# A nanobody against a bacterial Hsp90 activator homologue

A glutamate in a surface loop marked the binding site, placing a negative charge beside a group of aromatic side chains. It belonged to the target, a bacterial Activator of Hsp90 ATPase homologue 1/2-like C-terminal domain-containing protein. The binder was a 116-residue nanobody, numbered here sequentially along its chain. All structures and effects were computed, and none was confirmed by experiment.

Target sequence: MSLIPTGRVTGEGDRCRLVLTRTFQTPVREVWAAVTEDARLARWIGTFTGDPASGEVTFQMTAEDGAPAQQVEIRECTPPHALRVGIHAGSERWLLDLELAEADGVTTLTFSQPGLDPAAAENVGPGWEYYLDRLVAAETGGEPAAVDFERDYYPAMRDHYQRQASALSPQA

Starting nanobody: QLQLVESGGGLVQAGGSLRLSCTASGSTYLVGWFRQGPGKEREFVAYISGTFFFQYYADSVKGRFTISRDNAKNTLYLQMNSLKSEDTAVYYCAAKERGSSKLSVWGKGTRVTVSS

Computed backbone of the complex, before any changes:
């Protein structure tokens, strides 16, 4: 059974913006806790140390054991609706934005990554599909560890993101 | 049984270069290099993200070392340039087993000695 990619890639000058959404049948404050509290983050992506109020935390991914700890800049934290962070991913600086909105008992999470190199979209898109599906599993009583990157996300979703990125840039 | 085999270590003068290789004998994802200097704890050197494929380096090696991976050969490389005496260590490659999030498989290590 193949998963269908959900993300979209749109142009921003010579860079692009990646956007993915997920919906939850839970209150906005519950989803907010899942993406901001250390014990909740640990279920699907990783843990942090340090005081978020200082504007930075040290983050350790649990899904990629052996990954180095990273400094994460907290650019905005407006509970329960907005979280914006900055991290270094190799030689690139990533800005990652989360927005939560609740209507009619449904919370919509919108994840976006502005300023992405279009050539990286085919790798970055499937990665965020994977992590956001681990979040969904954590919040719906499933098993985040059962979400299988190699089986269902990469290279299975690569062509979707490659095609969207290619459609943005007619220049070779 | 999954095995990792490092090679390419040796004795080299400061300022020289070495290329380390790590080959896995099974279904695995080679992700990183670590090292242990004399009397020190094992420390991170270089890592390739398994889900985003970005390369990460310890500050002490940035600009001098380059990690790469050849999935067709199931081989991980570490190109070490401008070697310094403080790079003297046993270098280990590391992998995660397919379907696991845990970094659970280590090689035996290959010795690098940098003489001044």

In the starting complex, this glutamate, target Glu64, formed hydrogen bonds with binder Tyr47, Ser49, Gly50 and Thr51. Binder Phe52 lay against target Trp94 and a helix bearing Trp128 and Tyr131, while binder Phe54 met target Ala89 and Trp94. Each design was made from the best one so far, called the reference, and compared with it.

## The Glu64 loop and nearby Glu150 of the target

When Gly50Trp was applied to the binder, predicted binding went up. Glycine had offered only a backbone hydrogen bond to target Glu64. Tryptophan kept that bond and packed against target Glu64 and Phe149, probably covering surface that glycine had left open. Binder Gln55 and Gly99 also gained backbone hydrogen bonds to target Gly90 and Glu150, respectively. This design became the reference.

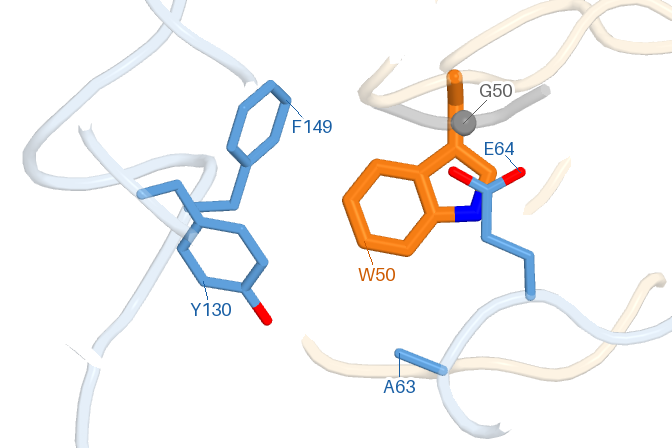
Gly50Trp, with the old residue in gray, the new side chain in orange and target Ala63, Glu64, Tyr130 and Phe149 in blue. The close-ups each come from a single predicted structure, whose polar contacts are dashed; a bond that most other predictions lack is treated as absent in the text.

With Lys96Gly in place, the binder was predicted to roughly match the reference. The lysine's salt bridge to target Glu150 disappeared, and glycine made no lasting contact. Among several shifts elsewhere, binder Arg98 formed its own salt bridge to Glu150, which may have offset the loss. Lys96 was retained.

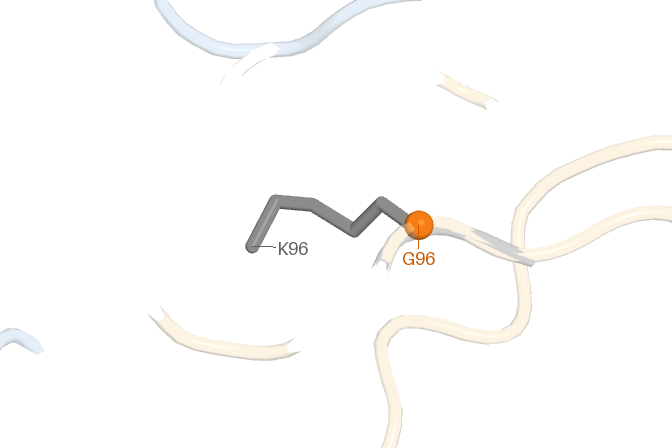
Lys96Gly, with the old binder laid onto the new pose and no target residue near enough to draw.

Phe52Gln was assessed, and the binder was predicted to fall far below the reference. Phenylalanine had rested against target Trp94, Trp128 and Tyr131. The variant could not be placed reliably on the target, so its contacts were unknown. A polar amide was probably a poor fit among these rings, where it would shed water with little hydrogen bonding in return. The mutation was dropped.

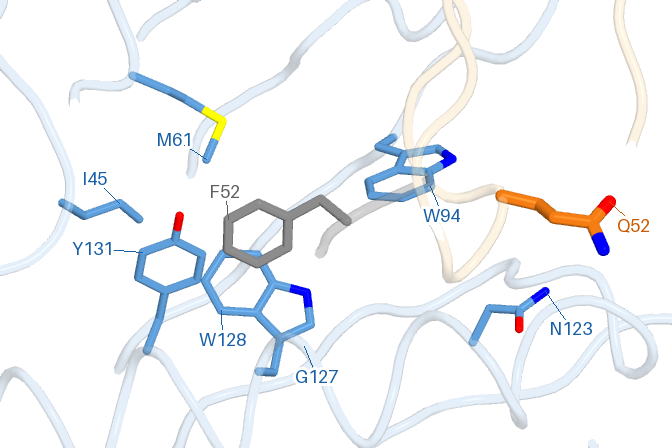
Phe52Gln, laid onto the earlier design's pose, near target Trp94, Trp128 and Tyr131.

## The aromatic patch

When Thr51Asp was introduced, predicted binding fell steeply. Threonine had hydrogen-bonded to target Glu64 through both backbone and side chain while touching target Tyr130, Tyr131 and Phe149. Again no dependable model of the complex emerged. Aspartate would have put a second negative charge beside Glu64 in aromatic surroundings, a plausible cause of the decline. Thr51 stayed.

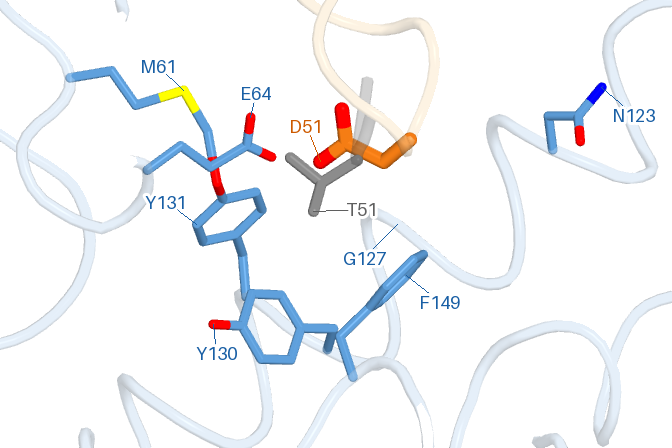
Thr51Asp beside target Glu64, Tyr130, Tyr131 and Phe149.

With Phe52Leu in place, the binder was predicted to outbind the reference by a wide margin. Leucine kept the contacts with target Trp128 and Tyr131 and, in this model, met Gly127 in place of Trp94. The backbone bond between binder Gln55 and target Gly90 was lost. Together with the glutamine result, this suggested a hydrophobic position where a smaller, branched side chain sat better against the helix than a flat ring. Leu52 joined Trp50 in the new reference.

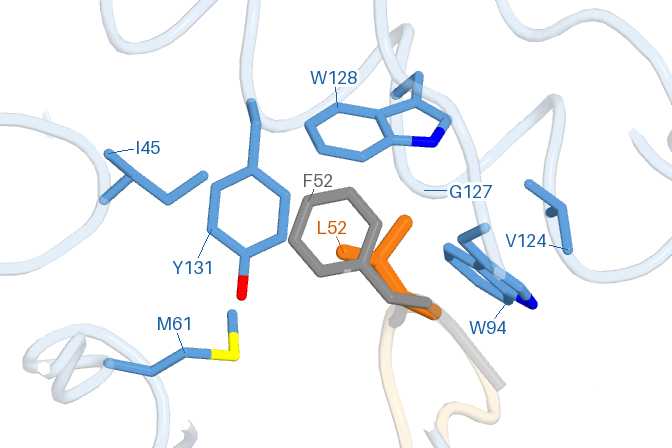
Phe52Leu among target Trp94, Gly127, Trp128 and Tyr131.

Phe54Leu was evaluated, and the modelled binder outperformed the reference. Phenylalanine had touched target Gln70, Ile87, Ala89 and Trp94, and leucine kept all but Gln70. It may have fitted the nonpolar part of this strand surface more comfortably, although the contacts alone did not explain the gain. The mutation was carried forward, making Gly50Trp/Phe52Leu/Phe54Leu the reference.

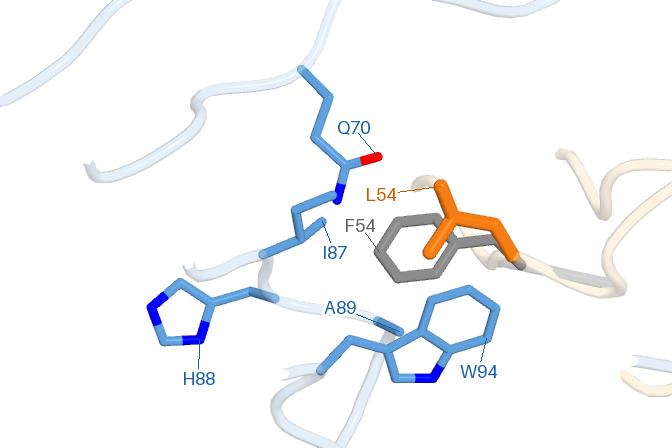
Phe54Leu with target Gln70, Ile87, Ala89 and Trp94.

When Thr51Pro was applied, computed binding dropped sharply. Proline still lay against target Tyr130, Tyr131 and Phe149, but the position lost its hydrogen bonds to target Glu64 and Tyr131. Binder Tyr47 also lost its bond to Glu64. Proline has neither a backbone NH nor a hydroxyl to donate, and new backbone bonds from binder Trp50 and Leu52 to the target loop apparently could not compensate. The reference was unchanged.

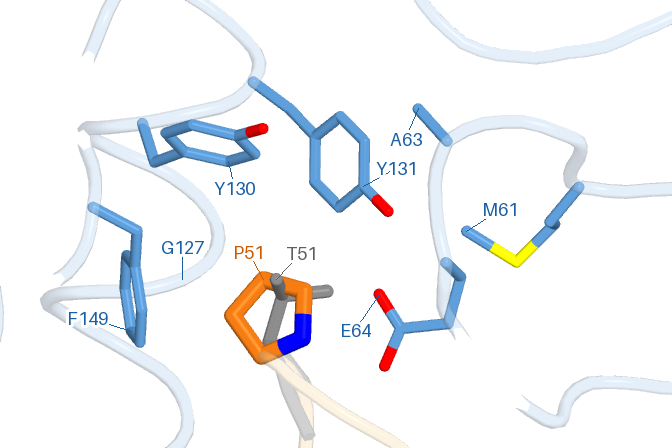
Thr51Pro near target Glu64, Tyr130, Tyr131 and Phe149.

## Along the target loop from Glu64 to Gln70

With Tyr56Ile in place, the binder was expected to bind about as well as the reference. Isoleucine met target Pro68 and Gln70 just as tyrosine had, suggesting that this contact required neither a ring nor a hydroxyl. Small shifts elsewhere, including the return of the bond between binder Gln55 and target Gly90, brought no net advantage. Tyr56 was kept.

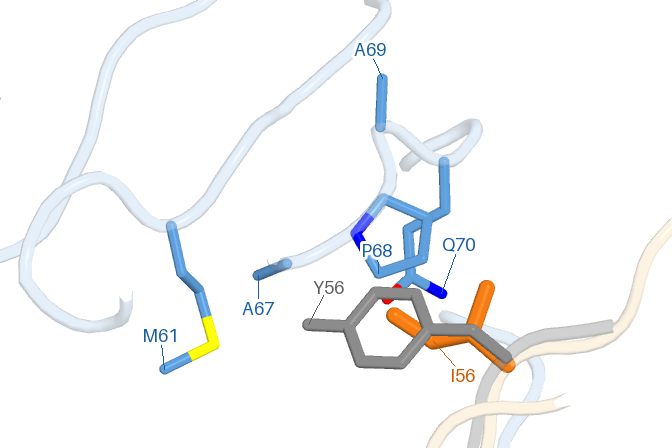
Tyr56Ile alongside target Pro68 and Gln70.

Trp50His was assessed, and the binder underperformed the reference in the prediction. Histidine preserved the backbone bond to target Glu64 and the contact with Phe149, and it added a hydrogen bond to target Glu150. However, it no longer packed against Glu64. The coverage given by the larger ring seemed to be worth more than the extra polar bond, and Trp50 remained.

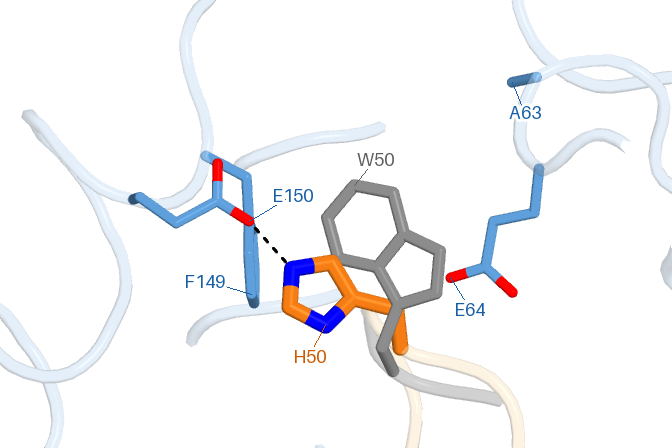
Trp50His with target Glu64, Phe149 and Glu150.

When Ser49Tyr was introduced, predicted binding went down. Serine had made a hydrogen bond to target Glu64. Tyrosine gave this up, spread across target Met61, Glu64, Ala67, Pro68 and Gln70, and hydrogen-bonded to Gln70 and the backbone of Pro68. Meanwhile, binder Phe44, Tyr47 and Asn71 lost contacts with target Pro68, Gly66 and Tyr154, respectively. The bulky ring may have gained its contacts by disturbing the surrounding fit, and it was not adopted.

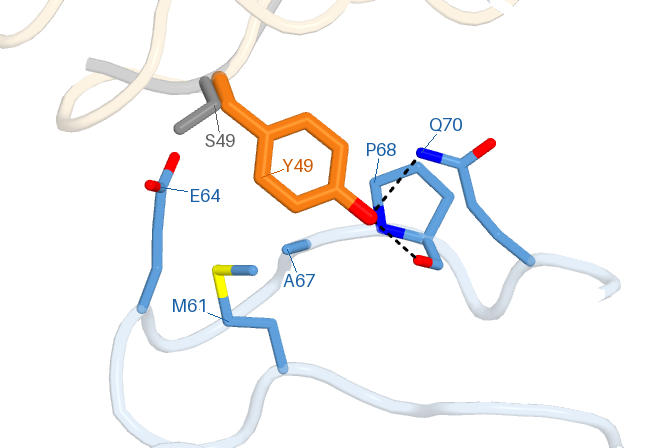
Ser49Tyr among target Met61, Glu64, Ala67, Pro68 and Gln70.

## The acidic residues and their aromatic neighbours

With Lys96Tyr in place, the modelled binder was about level with the reference. The salt bridge to target Glu150 gave way to packing against target Gly66 and a hydrogen bond to its backbone, while binder Ser49 lost its bond to target Glu64. Since glycine had also been tolerated here, the lysine's salt bridge appeared dispensable. The reference stood.

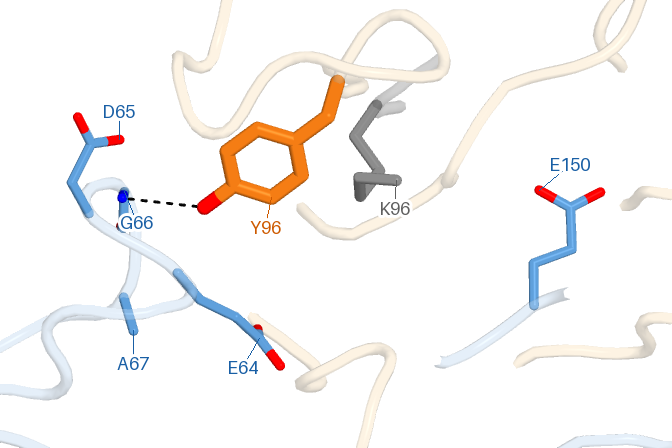
Lys96Tyr near target Asp65, Gly66 and Glu150.

Trp50Tyr was examined, and the binder was predicted to perform like the reference. Tyrosine reproduced both the backbone bond to target Glu64 and the packing against Glu64 and Phe149. Glycine and histidine had each lacked the packing against Glu64, so a ring large enough to reach both target residues seemed to be the useful feature. Trp50 was retained.

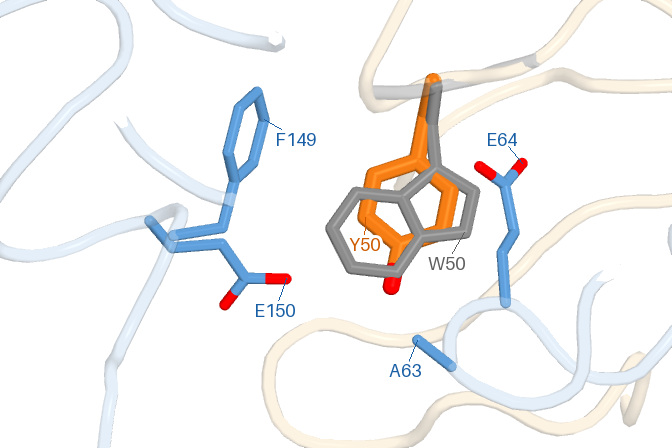
Trp50Tyr beside target Ala63, Glu64, Phe149 and Glu150.

When Ser101Arg was applied, predicted binding stayed essentially flat. Serine had shared a backbone-to-backbone hydrogen bond with target Asp65, whereas arginine only grazed that residue. No salt bridge formed despite the opposite charges, perhaps because the long side chain remained mostly in water. The mutation was not carried forward.

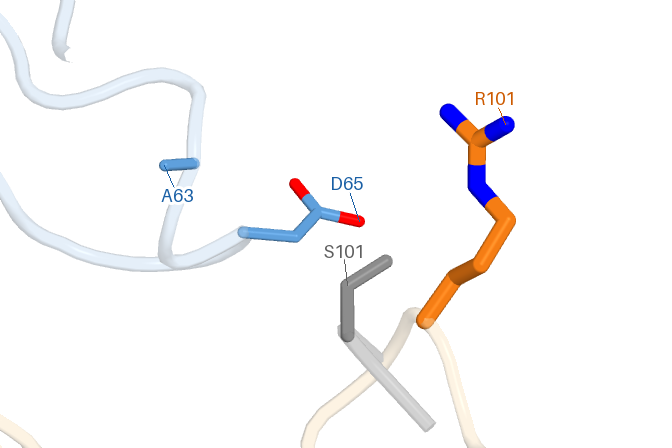
Ser101Arg with target Ala63 and Asp65.

With Thr51Val in place, the binder was predicted to underperform the reference. Valine has nearly the shape of threonine, with a methyl replacing the hydroxyl. It kept the backbone bond to target Glu64 and the aromatic contacts but lost the side-chain bonds to target Glu64 and Tyr131. Binder Tyr47 and Ser49 lost their bonds to Glu64 as well, suggesting that the hydroxyl helped organize a wider network. The surviving backbone bond may explain why valine cost less than proline. Thr51 was kept.

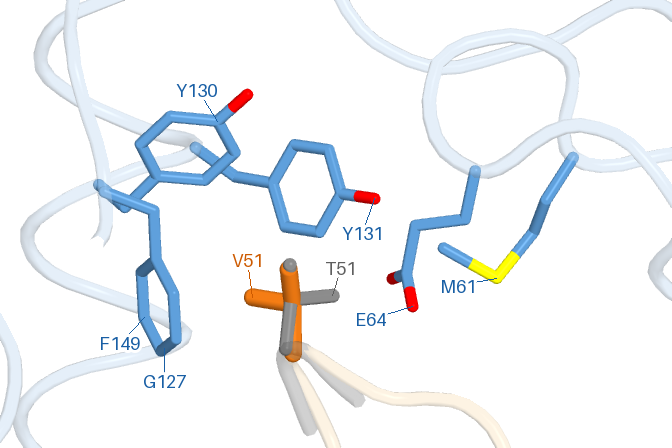
Thr51Val among target Glu64, Gly127, Tyr130, Tyr131 and Phe149.

Arg98Lys was assessed, and its computed performance resembled that of the reference. Lysine still rested against target Glu150 but lacked the salt bridge that arginine had made. Ion pairs near solvent often contribute little, and binder Lys96 remained available to pair with the same glutamate. Either could account for the result. Arg98 stayed.

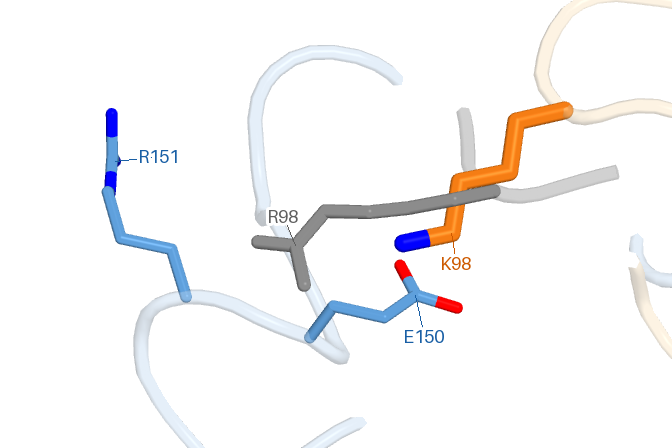
Arg98Lys near target Glu150 and Arg151.

When Gly99Asn was introduced, expected binding hardly moved. Glycine had only brushed target Glu150, while asparagine made a backbone hydrogen bond to it. That bond may simply have replaced one to water, and the reference kept Gly99.

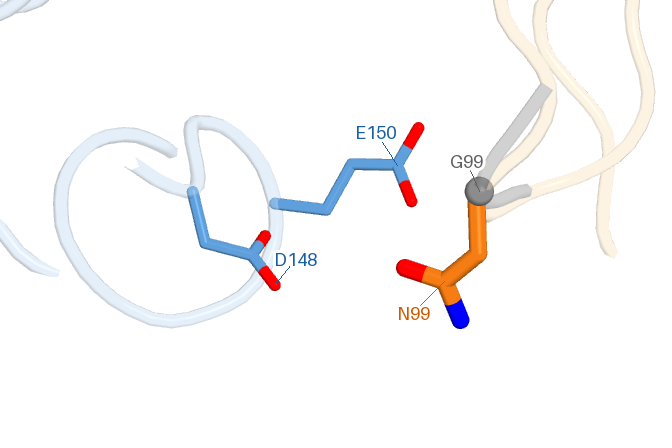
Gly99Asn with target Asp148 and Glu150.

## The interface as a whole

The best design of the series was Gly50Trp/Phe52Leu/Phe54Leu. It ranked far above the starting nanobody in predicted binding, and its interface was modelled with confidence.

Final nanobody: QLQLVESGGGLVQAGGSLRLSCTASGSTYLVGWFRQGPGKEREFVAYISWTLFLQYYADSVKGRFTISRDNAKNTLYLQMNSLKSEDTAVYYCAAKERGSSKLSVWGKGTRVTVSS

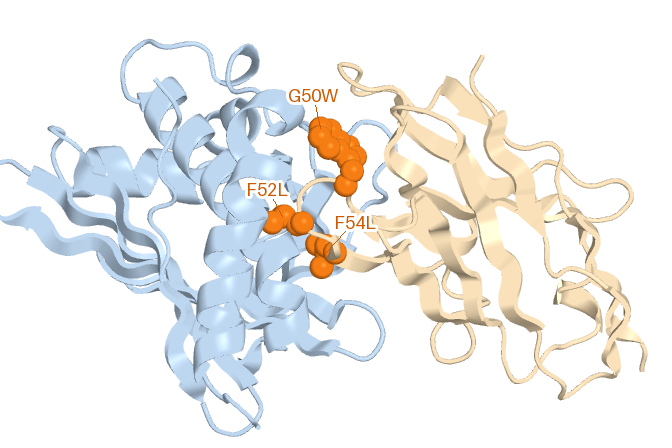
The whole final complex, with the target in pale blue, the binder in pale orange and the Gly50Trp/Phe52Leu/Phe54Leu side chains as orange spheres.

The predictions favored an interface carried by binder positions 49 to 52 and 54. Its polar part surrounded target Glu64, which was held by binder Tyr47, a small serine at 49, the backbone at 50 and threonine at 51, where every substitution tried lowered predicted binding. Its nonpolar part called for a large aromatic residue, tryptophan or tyrosine, at 50 against target Glu64 and Phe149. Leucine was preferred to phenylalanine both at 52, against target Gly127, Trp128 and Tyr131, and at 54, against target Ile87, Ala89 and Trp94. Binder positions 56, 96, 98, 99 and 101 tolerated the mutations tried but gained nothing from them.

The predictions argued most strongly against aspartate or proline at 51 and a polar amide at 52. They also disfavored removing the hydroxyl at 51, placing a bulky ring at 49 and shrinking the ring at 50 to histidine. Overall, they favored well-fitted hydrophobic side chains around an intact hydrogen-bond network to target Glu64.